The binder covers a mostly helical face of the Myb-like domain of Xenopus tropicalis Myb/SANT-like DNA-binding domain-containing protein 4. Glutamates and lysines border a small nonpolar patch there, and the site extends onto an adjoining loop.

Target sequence: LKRKRKSNFSVQETQTLLKEIKKRRDIIFSKQLNTTINEMKRKAWEEIAECVNALGEGEQRTGTEVKRRYLDWR

Starting antibody Fv: VH: QVQLVQSGAEVKKPGSSVKVSCKASGGTFSIAGIHWVRQAPGQGLEWIGRILVFIDLTNYNQKFKGRATITADKSTSTAYMELSSLRSEDTAVYYCARMSQRPRSFNAYWGQGTLVTVSS VL: QIQLTQSPSSLSASVGDRVTITCSASSSVKNFYWYQQKPGKAPKAWIYYASNLQSGVPSRFSGSGSGTDYTLTISSLQPEDFATYYCQQDHKGLVTFGGGTKVEIK

Here is the predicted structure of the unmutated complex.
């Protein structure tokens, strides 16, 4: 993993990320193209970021940053 | 908006236990981080522990390990803190607080506090 | 467990004074906060991530620091600023508060 962004996810951060994505899979992986679904996805990623941030394991991240790290890492 | 409403004041005898409740409304309880903090009369803030509801993960101040138990019930949006083997120095106002961290914001929502008095 | 040492424990100051409160951590911390508390009330978040003012906090307040040493400064003390201020850190799910600094009217 690249280190020029914020620090790497810890094991617990990664586990939390994957678990919270799974809970929201119907929204996050929806293929519908409309502004309502796009806003729901944005909110879902922000909620996931809030969960990861609450662990206190590393730097605070936005939904966009958490999404980008997931896409880079998977 | 997030609101936290705590159970009422309690008077307890030494050696007994107390369980304080914290009912949340507004916001999403299933992703909440709920902290418990106490303040003895004339004293500072003392962190007891917290629960991350979404993974049922608890962390405790080492001072309270073995005596404090923090739980949450998602179906009622309520967190609990139970403190056992009470002593007079446990007399304090007990607060719950919901905290959420984002890169450009931080939110801390506090309950009204619950006075627990431990006396014989 | 990380200790936070807050100084002074109390201070007396006049309206208009510059006030500085310090908080030292026993080891480097990443997430650092200040709270304001008035008697009979729950604490209020005041400064987050060392230097960011919460919404509604007057610009006369500022926070600075990193690693182990943090300060809260009030550039020109106002009557509504008389309160107790607490520092707080969190690290890997463990939270610590400083002992508090009571700011009193002289």

All structures and binding outcomes here are computed, and none comes from an assay. Residues are numbered sequentially along each chain. Each design is built on and compared with the reference, the best design so far.

## Design 1: heavy 102, light 93

Heavy p.Arg102Glu reverses a charge that pairs with target Glu50, and light p.Gly93Glu replaces a glycine grazing target Leu55 and Gly56. Predicted affinity falls sharply. No reliable pose emerges, but repulsion from target Glu50 is a plausible contributor.

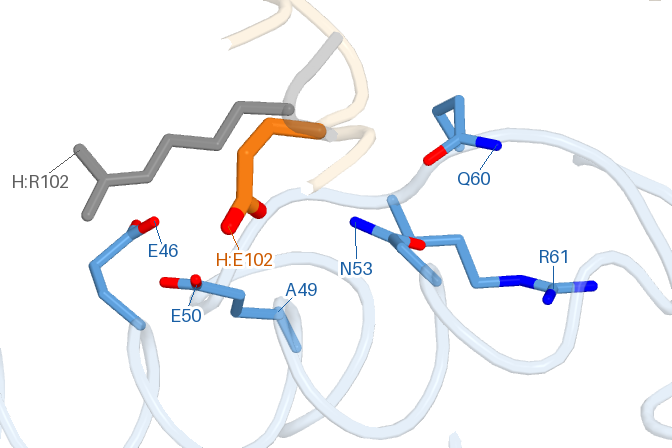
Heavy p.Arg102Glu is overlaid on the reference pose, old side chain gray and new orange, with target residues including Glu46 and Glu50 in blue. The close-ups each come from a single predicted structure, whose polar contacts are dashed; a bond that most other predictions lack is treated as absent in the text.

## Design 2: heavy 52 and 54

Heavy p.Leu52Tyr enlarges a residue resting on target Ala54 and Leu55. Heavy p.Phe54Arg replaces a residue that lies against target Thr16, Glu20 and Cys51 and hydrogen-bonds through its backbone to target Lys23. The design scores below the reference. Its placement is uncertain, though added bulk or charge may suit the nonpolar patch poorly.

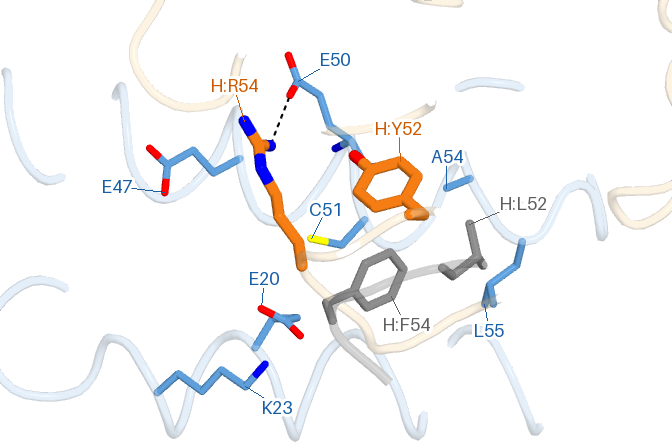
Heavy p.Phe54Arg and p.Leu52Tyr appear with target Glu20, Lys23, Cys51, Ala54 and Leu55.

## Design 3: heavy 55 and 100, light 91

Heavy p.Ile55Glu and p.Ser100Asp alter residues touching target Lys19 and Glu50, respectively, while light p.His91Ser alters one skimming target Gly56. This is a poorer predicted binder, with no dependable pose. An aspartate beside target Glu50 could be unfavorable, but its effect is not isolated.

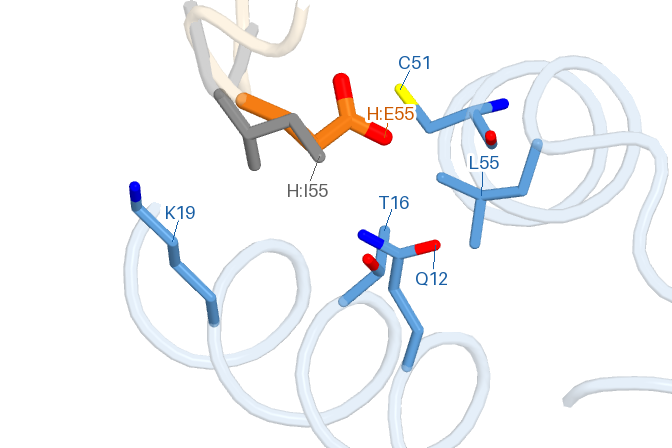
Heavy p.Ile55Glu is overlaid on the reference pose near target Thr16, Lys19 and Leu55.

## Design 4: heavy 102

Heavy p.Arg102Tyr exchanges the CDR-H3 arginine that forms a salt bridge with target Glu50 for an aromatic residue. Predicted affinity rises, and this becomes the reference. The tyrosine lies against target Glu50 and hydrogen-bonds to the backbone of target Glu46. Elsewhere, heavy Thr28 gains a hydrogen bond to target Glu47, and heavy Ile31 reaches target Glu50. Together these contacts seem to outweigh the salt bridge.

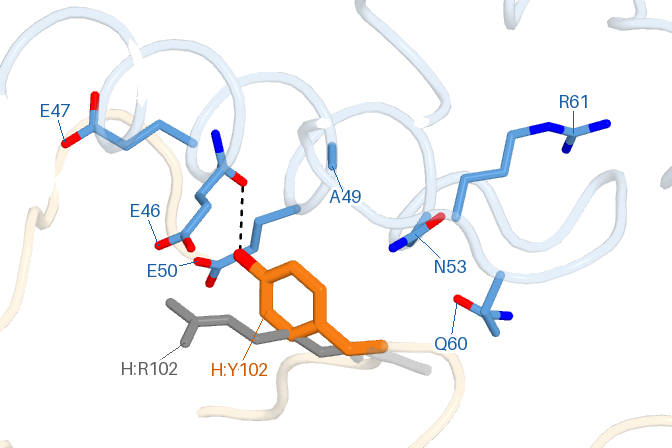
Heavy p.Arg102Tyr is shown with target Glu46, Glu47 and Glu50.

## Design 5: heavy 101

Heavy p.Gln101Thr shortens a residue that touches target Gln60 and bonds through its backbone to target Asn53. The design scores below the reference. Threonine keeps the backbone bond and forms a hydrogen bond to target Gln60, so the contacts do not explain the decline.

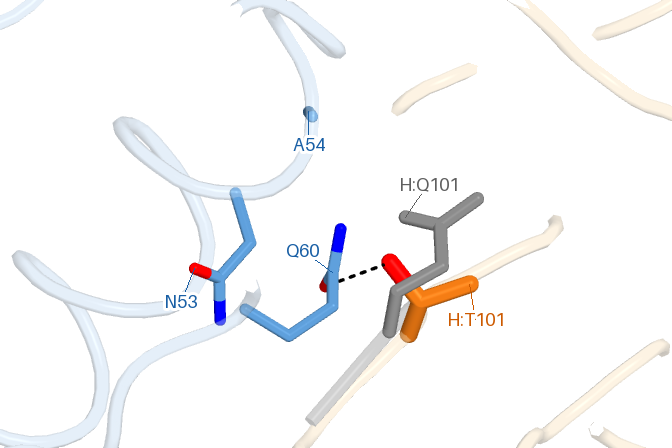
Heavy p.Gln101Thr appears beside target Asn53, Ala54 and Gln60.

## Design 6: heavy 52, light 31

Heavy p.Leu52Ile reshapes the side chain covering target Ala54 and Leu55, and light p.Asn31Tyr enlarges one that brushes target Gln60. The result is a much poorer predicted binder, without a settled pose. Isoleucine branches closer to the backbone than leucine and may fit less well, although the tyrosine could also be responsible.

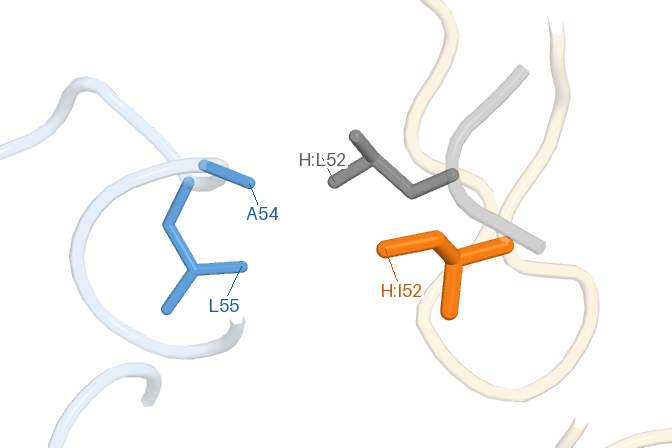
Heavy p.Leu52Ile is drawn with target Ala54 and Leu55.

## Design 7: heavy 33 and 101

Heavy p.Gly33Ala adds a methyl at a position with no lasting target contact. Heavy p.Gln101Tyr replaces the glutamine that meets target Asn53 and Gln60. The pair scores above the reference, and both mutations carry forward.

The tyrosine keeps the backbone bond to target Asn53 and rests on target Ala54, which the new alanine just reaches. Heavy Phe54 gains contact with target Leu55, while light Lys92 loses its backbone bond to target Gly56. Fuller coverage of the nonpolar patch may explain the gain, though neither mutation is tested alone.

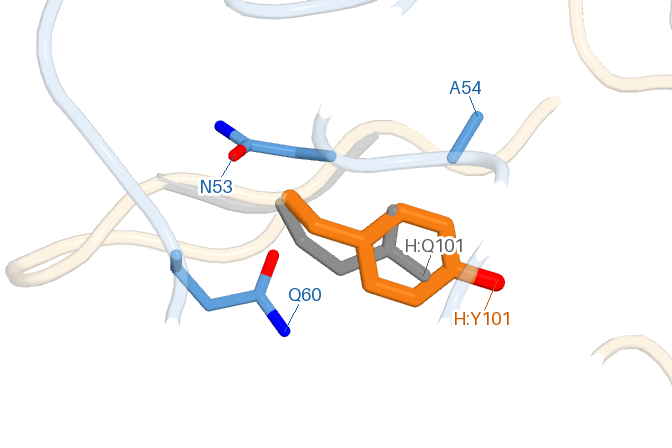
Heavy p.Gln101Tyr is shown with target Asn53, Ala54 and Gln60.

## Design 8: heavy 54 and 100

Heavy p.Phe54Val removes a ring that now spans target Thr16, Cys51, Ala54 and Leu55, and heavy p.Ser100Asn enlarges the residue against target Glu50. Predicted affinity falls steeply. With no trustworthy pose, one possibility is that valine gives up the ring's packing and offers no polar bond in return.

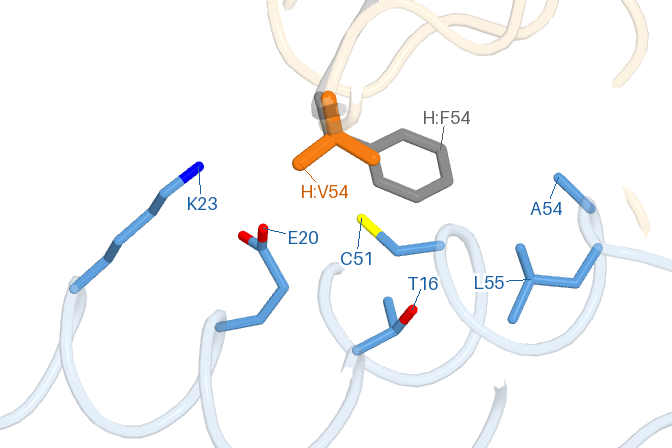
Heavy p.Phe54Val appears among target Thr16, Cys51, Ala54 and Leu55.

## Design 9: heavy 28, 54 and 100

Heavy p.Thr28Ser trims a hydrogen-bond partner of target Glu47, heavy p.Phe54Asn replaces the ring over the nonpolar patch, and heavy p.Ser100Ile changes the residue against target Glu50. This is a better predicted binder and becomes the reference.

Heavy Asn54 hydrogen-bonds to target Glu20, touches target Cys51 and keeps the backbone bond to target Lys23. Heavy Ile100 lies against target Glu50, heavy Ser28 only grazes target Glu47, and light Lys92 regains its bond to target Gly56. The new polar bond and a larger nonpolar surface at heavy 100 may both help, but their shares are unknown.

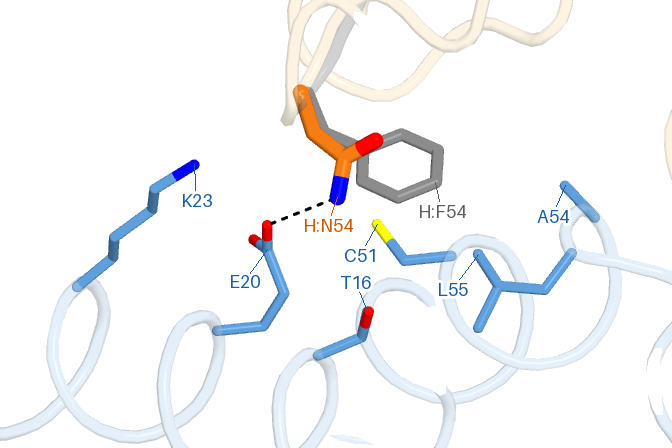
Heavy p.Phe54Asn is drawn with target Glu20, Lys23 and Cys51.

## Design 10: heavy 57, 101 and 102

Heavy p.Leu57Ile changes a marginal contact with target Gln12 and Leu55. Heavy p.Tyr101Gln removes the ring on target Asn53 and Ala54, and heavy p.Tyr102Asn removes the one engaging target Glu46 and Glu50. The design scores far below the reference.

Heavy Gln101 retains only its backbone bond, heavy Asn102 and Ile57 make glancing contacts, and light Tyr49 loses its packing against target Gln60. Losing both rings is the likeliest cause.

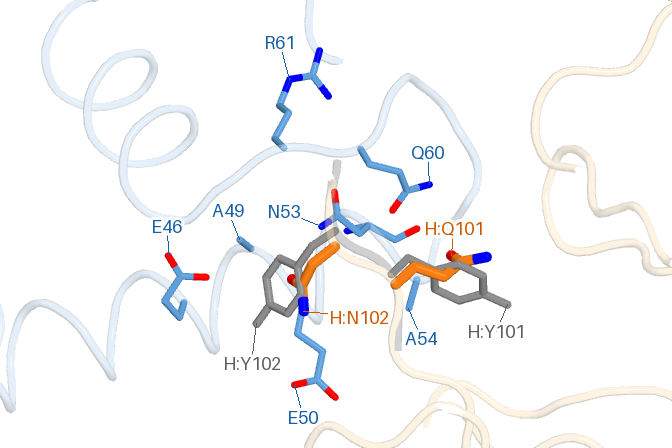
Heavy p.Tyr102Asn and p.Tyr101Gln appear with target Glu46, Glu50, Asn53 and Ala54.

## Design 11: heavy 33, 54 and 103

Heavy p.Ala33Phe enlarges a residue just reaching target Ala54, and heavy p.Asn54Asp puts a charge on the partner of target Glu20. Heavy p.Pro103Asn replaces the proline lying on target Gln60, Arg61 and Thr62. Predicted affinity falls a long way, and the pose is unresolved. Aspartate may repel target Glu20, though crowding by phenylalanine or a looser CDR-H3 could also contribute.

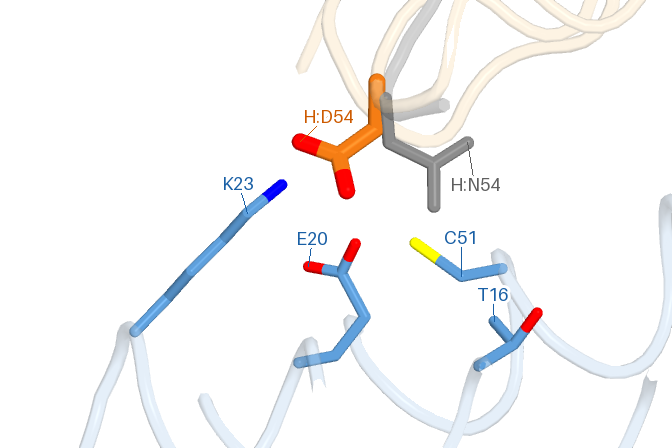
Heavy p.Asn54Asp is overlaid on the reference pose beside target Glu20, Lys23 and Cys51.

## Design 12: heavy 33 and 101, light 92

Heavy p.Ala33Ser and p.Tyr101Trp change two neighbors of target Ala54, and light p.Lys92Arg changes the backbone partner of target Gly56. Predicted affinity is about level, so the reference stays. Tryptophan still covers target Ala54, serine grazes it, and the backbone bonds to target Asn53 and Gly56 persist. These positions appear to tolerate similar side chains.

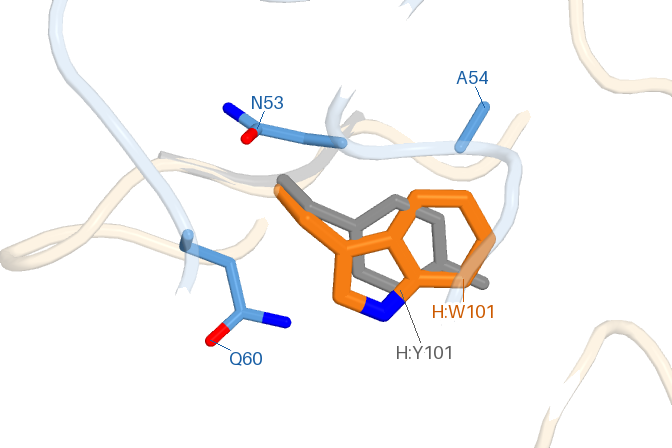
Heavy p.Tyr101Trp is shown with target Asn53, Ala54 and Gln60.

## Design 13: heavy 50

Heavy p.Arg50Glu reverses the charge of a CDR-H2 residue that hydrogen-bonds to the backbone of target Ala54. This single mutation gives a far poorer predicted binder, with no reliable placement. Glutamate cannot donate that bond and brings negative charge toward a glutamate-rich face, which probably accounts for the loss.

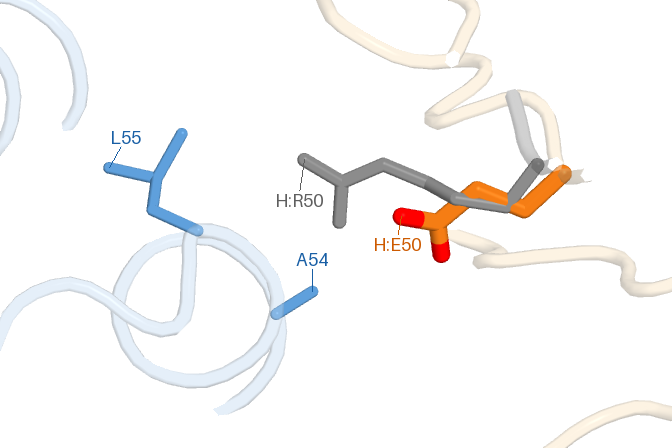
Heavy p.Arg50Glu appears beside target Ala54 and Leu55.

## Design 14: heavy 31, 52 and 98

Heavy p.Ile31Val shortens a side chain on target Glu47, Glu50 and Cys51. Heavy p.Leu52Asn makes the residue over target Ala54 and Leu55 polar, and heavy p.Arg98Ser replaces a salt-bridge partner of target Glu50. The design scores far below the reference. Its pose is uncertain, but lost packing and lost charge pairing are both plausible causes.

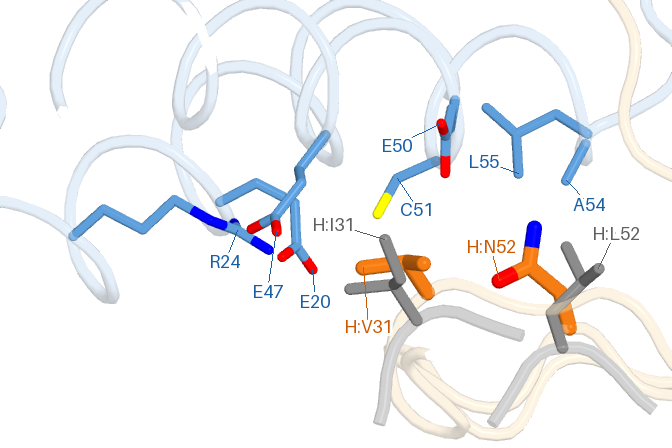
Heavy p.Ile31Val and p.Leu52Asn are drawn with target Glu47, Glu50, Cys51, Ala54 and Leu55.

## Design 15: heavy 52 and 103

Heavy p.Leu52Val shortens the side chain on target Ala54 and Leu55, while heavy p.Pro103Thr replaces the proline along target Gln60 to Thr62. Predicted affinity falls sharply, leaving no dependable pose. Valine may not reach the patch, and threonine may not hold the loop's shape as proline does.

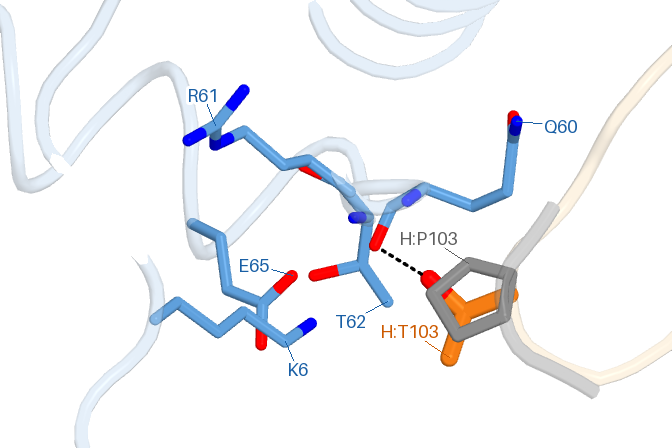
Heavy p.Pro103Thr is shown with target Gln60, Arg61 and Thr62.

## What the predictions favor

Design 9 is the best overall, scoring far above the start with a confidently modelled interface. It carries heavy p.Thr28Ser, p.Gly33Ala, p.Phe54Asn, p.Ser100Ile, p.Gln101Tyr and p.Arg102Tyr, with the light chain unchanged.

Its sequence: VH: QVQLVQSGAEVKKPGSSVKVSCKASGGSFSIAAIHWVRQAPGQGLEWIGRILVNIDLTNYNQKFKGRATITADKSTSTAYMELSSLRSEDTAVYYCARMIYYPRSFNAYWGQGTLVTVSS VL: QIQLTQSPSSLSASVGDRVTITCSASSSVKNFYWYQQKPGKAPKAWIYYASNLQSGVPSRFSGSGSGTDYTLTISSLQPEDFATYYCQQDHKGLVTFGGGTKVEIK

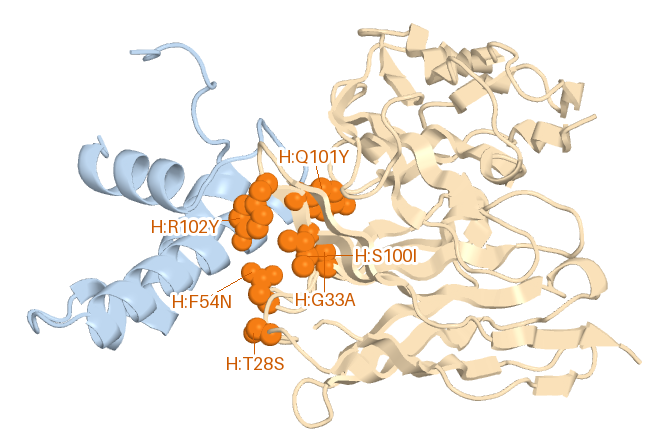
The whole complex shows the target in pale blue, the binder in pale orange and side chains that differ from the start as orange spheres.

The predictions favor aromatic side chains in CDR-H3: tyrosine at heavy 102 against target Glu46 and Glu50, and tyrosine or tryptophan at heavy 101 over target Ala54. They also favor keeping heavy Arg50 as a donor to the target backbone. Single mutations directly support heavy Tyr102 and Arg50, and argue against threonine at heavy 101.

The other preferences rest on combined mutations and modelled contacts. They point to leucine at heavy 52 on the nonpolar patch, a neutral asparagine at heavy 54 facing target Glu20, and heavy Ile31, Arg98 and Ile100 around target Glu50. Heavy Pro103, light Tyr49 and the backbone of light 92 hold the target loop.

The main thing to avoid is new acidic side chains at this interface, since every design that adds one is a poorer predicted binder. Predicted affinity also falls in every design that replaces heavy Leu52 or Pro103, even when the leucine gives way to another nonpolar residue.